A nanobody against a Spartinivicinus dehydrogenase

A proline in a helix, immediately after a tyrosine and a tryptophan, marked this site on a dehydrogenase from Spartinivicinus. The binder was a nanobody, and a script chose the changes, making each design from the running best. Every structure here was computed, and every verdict on binding came from a prediction about the interface, with nothing measured.

The target, possibly one domain of the enzyme: MSTTPSLEALFNQLANGIKQASSEVNQETLTNWINRCQELAECFKQGDEAAYQQGQDTVCQLINYWPQLTHLISRDLLWLLGGECLHFMPEEEIAVYQQLEELQASAEAANQSFDWQETKQLLNTQKTNSQVTTNKQFH

The starting nanobody: EVKLVESGGGLVQPGGSLRLSCAASGSTSSILAMGWYRQTPGKQRDLVADINKDGITLYGDSVKGRFTISRDNTKNTVYLQMNSLKPEDTAVYYCYGVSKYLRPYWGQGTQVTVSS

In silico complex, binder last:
Amino acid sequence: MSTTPSLEALFNQLANGIKQASSEVNQETLTNWINRCQELAECFKQGDEAAYQQGQDTVCQLINYWPQLTHLISRDLLWLLGGECLHFMPEEEIAVYQQLEELQASAEAANQSFDWQETKQLLNTQKTNSQVTTNKQFH
Amino acid sequence: EVKLVESGGGLVQPGGSLRLSCAASGSTSSILAMGWYRQTPGKQRDLVADINKDGITLYGDSVKGRFTISRDNTKNTVYLQMNSLKPEDTAVYYCYGVSKYLRPYWGQGTQVTVSS
């Protein structure tokens, strides 16, 4: 069964992480960031393609203004948003995600099940299965 | 791959000033932001100040107006100028940094004691 995480779920996860941190830091402006993430999750739930640019902008701004919260930003979120978010990923990590996408496409073509998180863990354990940089277009 | 070294801590009287420094070494071209946290015994770490690559600063409420963070990009060093020090500023001050790949780095901490 394919378990590719949805951008809706990833933005809800980020919102929840920021909410938990805001009770510890007591910073009023974090409420605005929580709301932006929740709105993006709803946009992705509804299939709003304009949400990709808004999501990329939100994540990049969060990194810029709140570097102490960047541990809350999942690597899957950076990859699936793409665009400027890939700037925060080293080449070896991008190569793992590219191979992950290739394996997913091969499993789909063969009508085989695919587990995103399990496969990603296996690829990270091997660490050197791909040195090839492939051009990948993300929306 | 990044090492952070703090200096400038010590003992100072109330109303006095101290200047902390944090020098980064190693793969420093990838540092996105640097800053300071502090921790007193029995309490959680508090944000003191932080500065990003564009020079945007953020201060904790208890130090705003008294502390100033600055950055020397040519030396990969941040400074914390602490003025009008109070006994409640007594803490271990930790430098931290975040790489462009969002990896955190922490210094070992430097003691600041404000006491007469």
């Amino acid at each position: 069964m394919s378990t590719t995480p949805s951008l809706e779920a990833l933005f809800n996860q980020l919102a929840n992480g920021i909410k938990q941190a805001s009770s510890e830091v007591n910073q009023e402006t974090l409420t605005n960031w929580i709301n932006r993430c929740q709105e993006l999750a709803e946009c992705f739930k509804q299939g709003d393609e304009a949400a990709y640019q808004q999501g990329q902008d939100t994540v990049c701004q969060l990194i810029n203004y709140w570097p102490q919260l960047t541990h809350l930003i999942s690597r899957d979120l950076l990859w699936l948003l793409g665009g400027e978010c890939l700037h925060f990923m080293p080449e070896e990590e991008i190569a793992v995600y590219q191979q992950l996408e290739e394996l997913q496409a091969s499993a789909e073509a063969a009508n085989q099940s695919f587990d995103w998180q399990e496969t990603k863990q296996l690829l990270n354990t091997q660490k050197t299965n791909s040195q090839v940089t492939t051009n990948k277009q993300f929306h | 791959e990044v090492k952070l070294v703090e200096s400038g801590g010590g003992l100072v009287q109330p109303g006095g000033s101290l200047r902390l420094s944090c020098a980064a070494s190693g793969s420093t071209s990838s540092i996105l932001a640097m800053g300071w946290y502090r921790q007193t015994p029995g309490k959680q770490r508090d944000l003191v100040a932080d500065i990003n690559k564009d020079g945007i600063t953020l201060y904790g409420d208890s130090v705003k107006g008294r502390f100033t963070i600055s950055r020397d990009n040519t030396k990969n060093t941040v400074y914390l100028q602490m003025n009008s020090l109070k006994p409640e500023d007594t803490a271990v001050y930790y430098c931290y940094g975040v790489s462009k790949y969002l990896r955190p780095y922490w210094g070992q901490g430097t003691q600041v004691t404000v006491s007469s």

Numbering runs sequentially along each chain and follows no antibody scheme. In the starting model, binder residues Ala33 in CDR1 and Asp50 in CDR2 lay against that proline, Pro67. More of CDR2 ran along target residues Asn64 to Trp66, while CDR3 reached across to the surface around the target's Phe88.

The first design changed binder Ile56 to Glu and Leu102 to Val. Ile56, in CDR2, had rested on target Tyr65, and Leu102, in CDR3, had sat among target Ile63, Thr70 and Phe88. The pair probably impaired binding, by the prediction, and was dropped. No reliable pose emerged. Both changes took away nonpolar surface where it had met the target, so either could have been responsible.

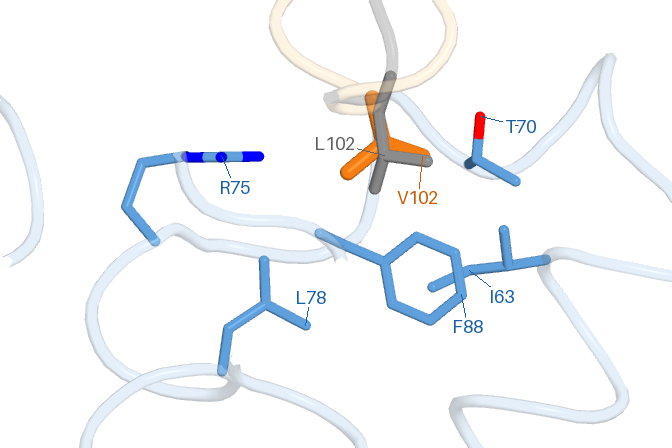
Binder Leu102 to Val near target Ile63, Thr70 and Phe88, with the old side chain gray, the new one orange and target residues blue. These views use one predicted model apiece and draw its polar contacts as dashes; the text follows the consensus of the predictions, so the two can differ.

Next came Tyr101 to Met alone. This CDR3 tyrosine had lain against target Phe88, Met89 and Pro90, its backbone hydrogen-bonded to target Arg75. The model made this likely a poorer binder than the running best, still the starting nanobody, and could not place it with confidence. Methionine can offer the same backbone bond, so I suspect its flexible side chain was a poor substitute for a flat ring.

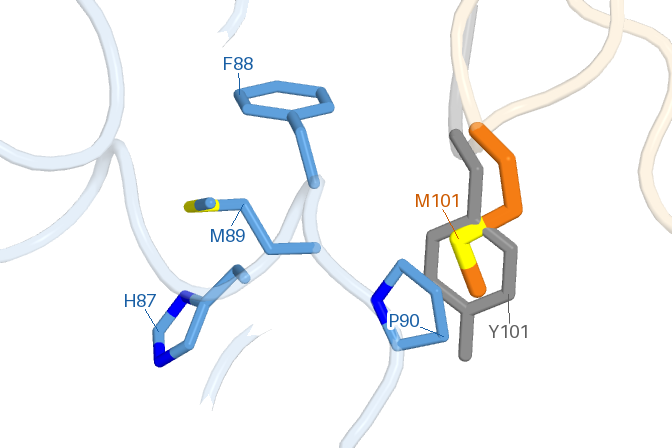
Binder Tyr101 to Met beside target His87, Phe88, Met89 and Pro90.

The third design changed Tyr96 to Glu and Leu102 to Lys in CDR3. The tyrosine had touched target Gln68, and the leucine target Ile63, Thr70 and Phe88. The predicted affinity trailed that of the running best. There was no dependable pose to inspect, but burying lysine among mostly nonpolar neighbours would cost it its hydration, and the glutamate may have added a penalty of its own.

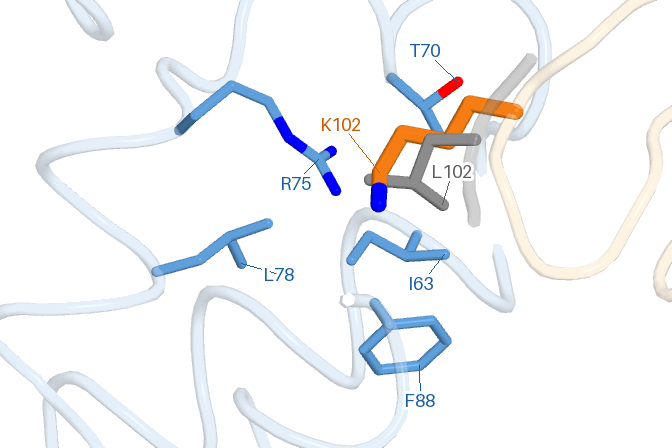
Binder Leu102 to Lys with target Ile63, Thr70, Leu78 and Phe88.

Binder Ile56 to Phe was then paired with Val98 to Leu. Ile56 had contacted target Tyr65, while Val98, in CDR3, had only grazed target Pro67 and Thr70. With both in place, the modelled nanobody appeared to outbind the running best, and it took over that role. Phe56 kept the contact with Tyr65, and Leu98 now sat firmly against Pro67 and Thr70. The longer leucine plausibly closed a gap, and a ring may have suited the tyrosine, though their contributions could not be separated.

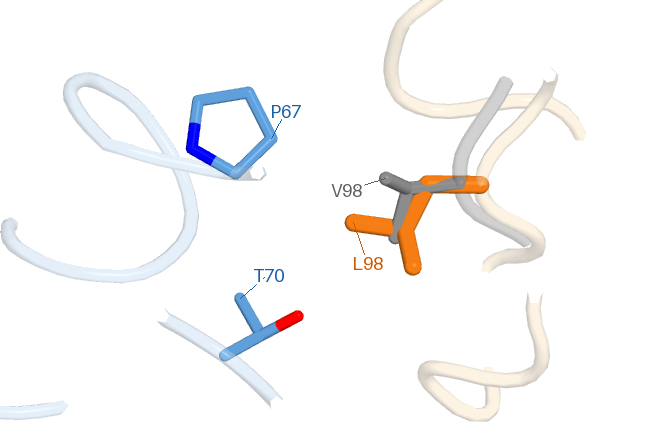
Binder Val98 to Leu beside target Pro67 and Thr70.

On that background came Leu98 to Thr and Lys100 to Phe, both in CDR3. Leu98 had covered target Pro67 and Thr70, and Lys100 had just brushed target His87 and Phe88. Once these were introduced, the predicted interaction weakened sharply, and no trustworthy pose remained. A short, polar threonine might have reopened the gap over the proline, but the new phenylalanine could also have been at fault.

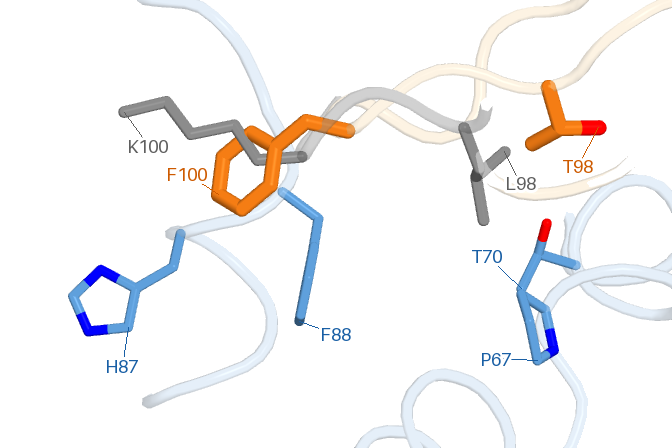
Binder Leu98 to Thr and Lys100 to Phe with target Pro67, Thr70, His87 and Phe88.

The sixth design combined binder Asn52 to Gly with Leu98 to Val. Asn52, in CDR2, had hydrogen-bonded to the backbone of target Asn64, and Leu98 had lain on target Pro67 and Thr70. By the computation, these changes probably impaired binding severely, and the pose was uncertain. The starting nanobody had docked with valine at 98, so I suspect the glycine contributed, since it removed a hydrogen-bonding side chain and could have loosened the loop.

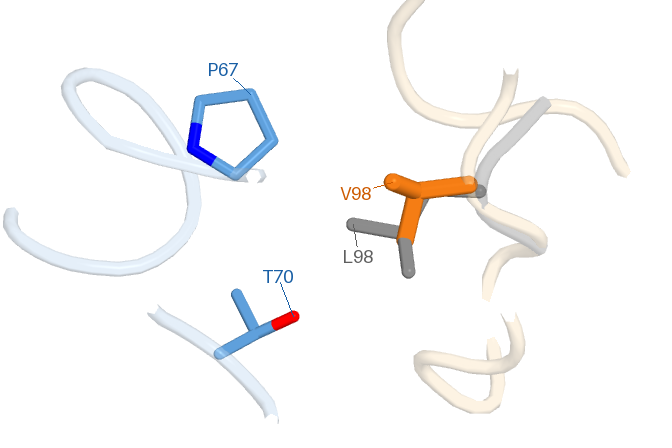
Binder Leu98 to Val next to target Pro67 and Thr70.

Asp50 to Glu and Phe56 to Val followed in CDR2. In the running best, Asp50 had only skimmed target Pro67 and Gln68, while Phe56 had leaned on target Tyr65. The prediction pointed to a poorer binder than the running best. Glu50 reached both Pro67 and Gln68 and hydrogen-bonded to the Gln68 backbone, but Val56 made no lasting contact. Uncovering Tyr65 may have cost more than the glutamate returned.

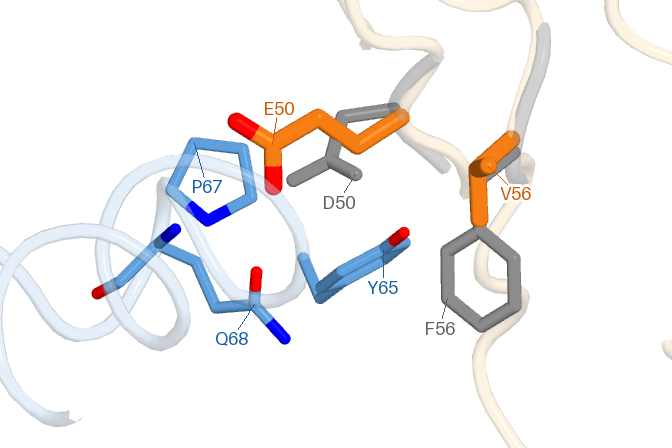
Binder Asp50 to Glu and Phe56 to Val with target Tyr65, Pro67 and Gln68.

Another design changed binder Ala33 to Phe and Leu102 to Met. The alanine had touched target Pro67, and the leucine had nestled among target Ile63, Thr70 and Phe88. The computed affinity fell far behind that of the running best, and the nanobody found no convincing placement. A phenyl ring may have been too large where a methyl already reached the proline, or methionine may have fitted less snugly than branched leucine.

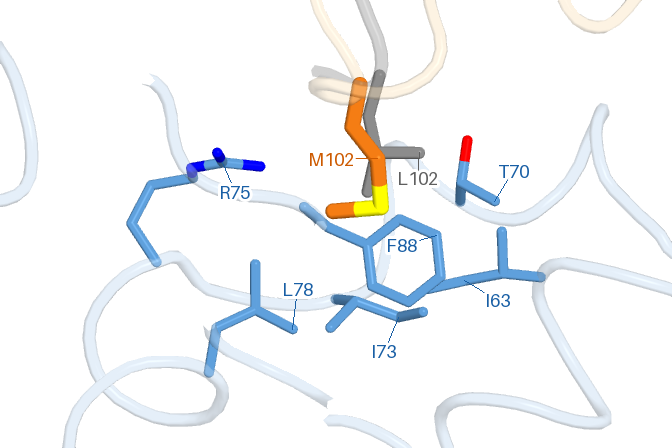
Binder Leu102 to Met among target Ile63, Thr70, Ile73, Leu78 and Phe88.

Binder Ala33 to Met came next, with Tyr96 to Ile. Ala33 had sat on target Pro67, and Tyr96 by now had only glancing contact with Pro67 and Gln68. With these in place, the nanobody appeared in the model to underperform the running best. Met33 still met the proline, whereas Ile96 had no steady partner on the target. Such small contact differences did not clearly explain the loss.

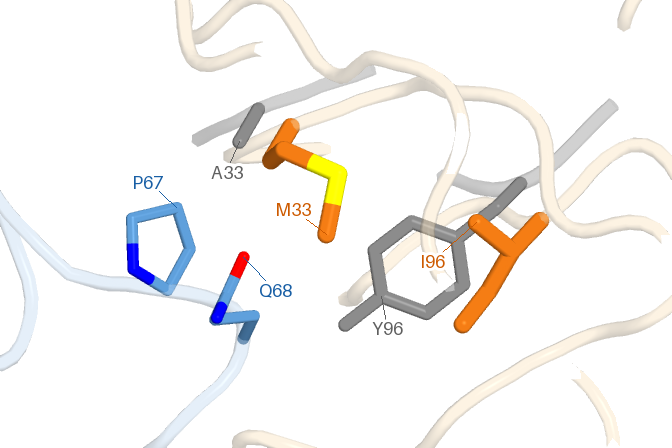
Binder Ala33 to Met and Tyr96 to Ile near target Pro67 and Gln68.

The tenth design changed binder Leu58 to Asn and Tyr101 to Phe. Leu58, in CDR2, had contacted target Trp66 and Gln68, and Tyr101 had covered target Phe88 to Pro90 while bonding to Arg75. Once both were introduced, the predicted interaction strengthened greatly, and this became the running best. Asn58 stayed against Trp66 and added a hydrogen bond to the backbone of target Tyr65. Phe101 kept the tyrosine's contacts, and binder Asp50 settled onto target Pro67. The new bond was an attractive explanation, but shedding a hydroxyl beside a nonpolar surface could also have helped.

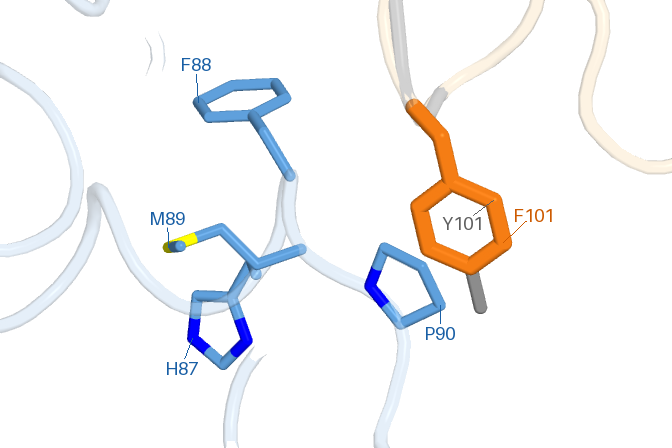
Binder Tyr101 to Phe beside target His87, Phe88, Met89 and Pro90.

Then came binder Phe56 to His and Leu102 to Asp, replacing the ring on target Tyr65 and the leucine among target Ile63, Thr70 and Phe88. Together they probably did great harm to binding, as modelled. No pose could be trusted. A carboxylate in the leucine's greasy niche seemed the likelier culprit, although histidine also offered Tyr65 a smaller, more polar ring.

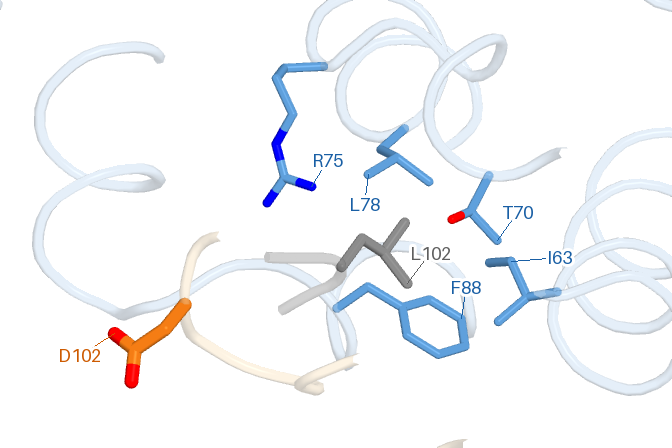
Binder Leu102 to Asp, laid onto the earlier design's pose, with target Ile63, Thr70, Arg75 and Phe88.

The next design paired binder Leu32 to Ile with Asp50 to Glu. Leu32, in CDR1, had touched target Phe88, and Asp50 target Pro67. In the prediction it was likely on par with the running best, which stayed in place. Ile32 left Phe88 and just grazed target Ile63. Glu50 lay against Pro67 and Gln68, hydrogen-bonding to both the backbone and side chain of the latter. Those bonds may only have repaid the cost of taking a charge out of water, or the two changes may have cancelled.

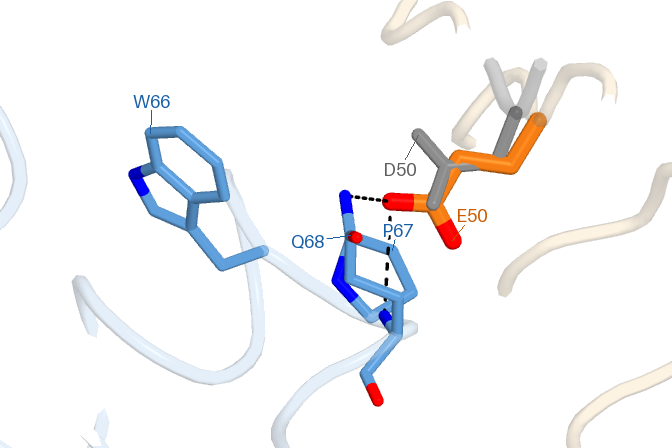
Binder Asp50 to Glu alongside target Trp66, Pro67 and Gln68.

Asp54 to Phe and Phe56 to Val were tried together in CDR2. Asp54 had scarcely reached target Asn64, and Phe56 had rested on target Tyr65. The expected affinity trailed that of the running best by a wide margin. Phe54 pressed against Asn64 and Val56 still touched Tyr65, but binder Asn52 lost a hydrogen bond to Asn64. The bulky newcomer may have disturbed that bond, while valine offered the tyrosine less surface.

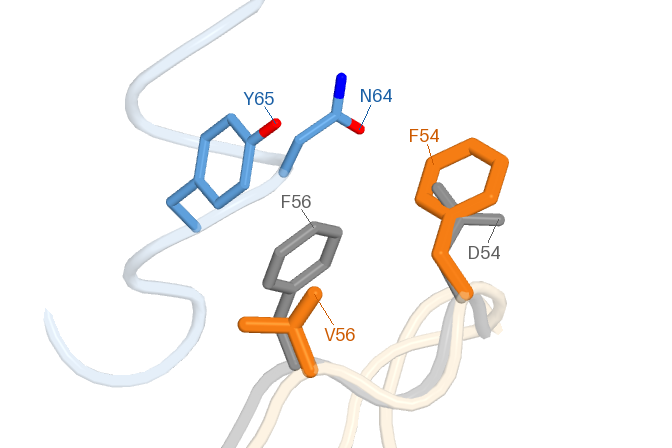
Binder Asp54 to Phe and Phe56 to Val with target Asn64 and Tyr65.

Binder Leu32 to Ile returned, now with Ser99 to Asp. Leu32 had contacted target Phe88, whereas Ser99, in CDR3, had no consistent contact with the target. With this pair in place, the nanobody was predicted to outbind the running best, and both changes were carried forward. Ile32 again only brushed target Ile63, and Asp99 found no steady partner, so the contacts did not explain the gain.

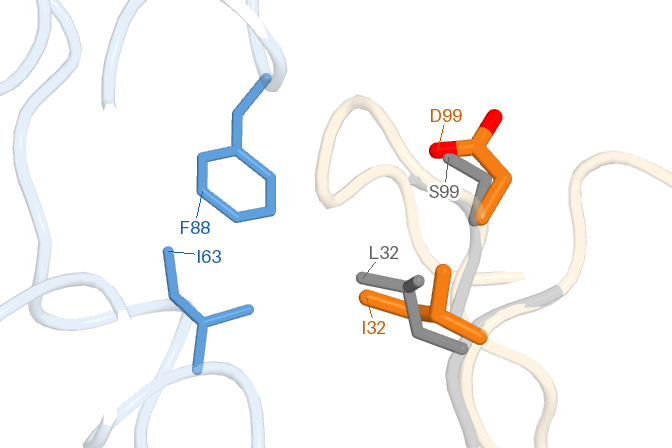
Binder Leu32 to Ile and Ser99 to Asp with target Ile63 and Phe88.

The following design changed binder Tyr96 to Leu and Leu102 to Lys, both in CDR3. Tyr96 had made only light contact with target Pro67 and Thr70, and Leu102 had still been tucked among target Ile63, Thr70 and Phe88. Once these were introduced, the predicted interaction weakened drastically, and neither was kept. The nanobody took up a different pose, with Leu96 on target Glu49 and Ala50, and Lys102 against target Tyr52, Leu81 and Gly82, its backbone hydrogen-bonded to target Gln56. The leucine's largely nonpolar niche may have been unable to accommodate a charge, though losing the ring at 96 could also have contributed.

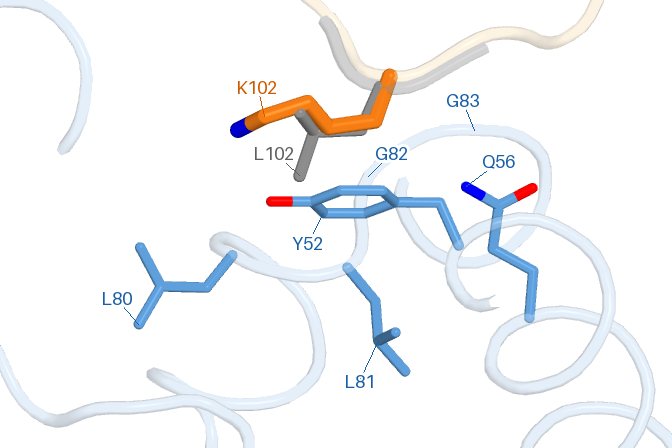
Binder Leu102 to Lys, with the old binder laid onto the new pose, near target Tyr52, Gln56, Leu81 and Gly82.

Binder Asp50 to Ile was then made alone, where the aspartate had lain against target Pro67. The calculation indicated that it probably improved binding, and it was kept. Ile50 covered both Pro67 and Gln68, and binder Asn58 now also touched Gln68 and hydrogen-bonded to it. A nonpolar side chain presumably suited the proline ring better than a carboxylate, which would also fit the absence of a gain in either design carrying Glu50.

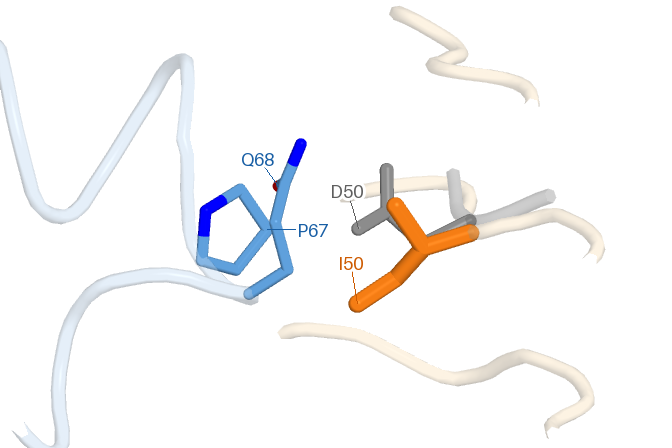
Binder Asp50 to Ile against target Pro67 and Gln68.

That design was the best overall, with a confidently modelled interface and predicted binding far better than at the start. It carried Leu32 to Ile, Asp50 to Ile, Ile56 to Phe, Leu58 to Asn, Val98 to Leu, Ser99 to Asp and Tyr101 to Phe.

Its sequence: EVKLVESGGGLVQPGGSLRLSCAASGSTSSIIAMGWYRQTPGKQRDLVAIINKDGFTNYGDSVKGRFTISRDNTKNTVYLQMNSLKPEDTAVYYCYGLDKFLRPYWGQGTQVTVSS

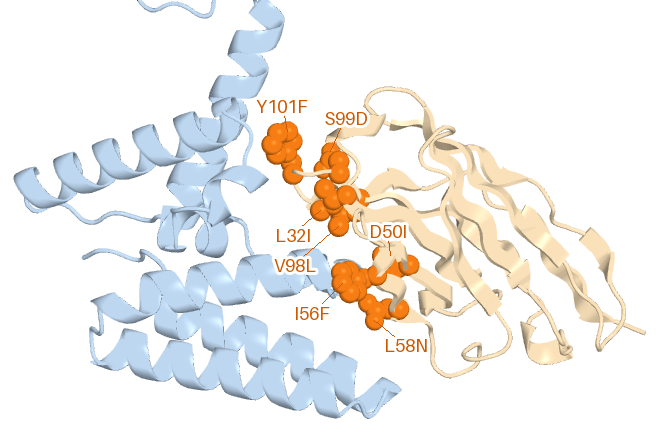
The whole final complex, with the target pale blue, the binder pale orange and the side chains that differ from the start as orange spheres.

The predictions favored a nonpolar collar around target Pro67, built from the binder's small Ala33 and larger aliphatic Ile50 and Leu98, with its framework Leu47 against target Gln68. Along the neighbouring stretch they favored an aromatic Phe56 on target Tyr65, flanked by neutral hydrogen-bonding side chains: Asn52 for target Asn64, and Asn58 for the target's Tyr65 backbone and Gln68. In CDR3 they favored a ring at 101 over target Phe88 to Pro90, its backbone bonded to target Arg75, and leucine at 102 among target Ile63, Thr70 and Phe88. Binder Ile32 and Asp99 were favored as a pair, for no evident reason.

The predictions went against binders with bulk at 33 or 54, glycine at 52, a small or polar residue at 56, a shorter one at 98, methionine at 101, or any replacement tried for Tyr96 or Leu102. Only the benefit of Ile50 and the cost of Met101 were seen in isolation, so the other preferences remained inferences from paired changes.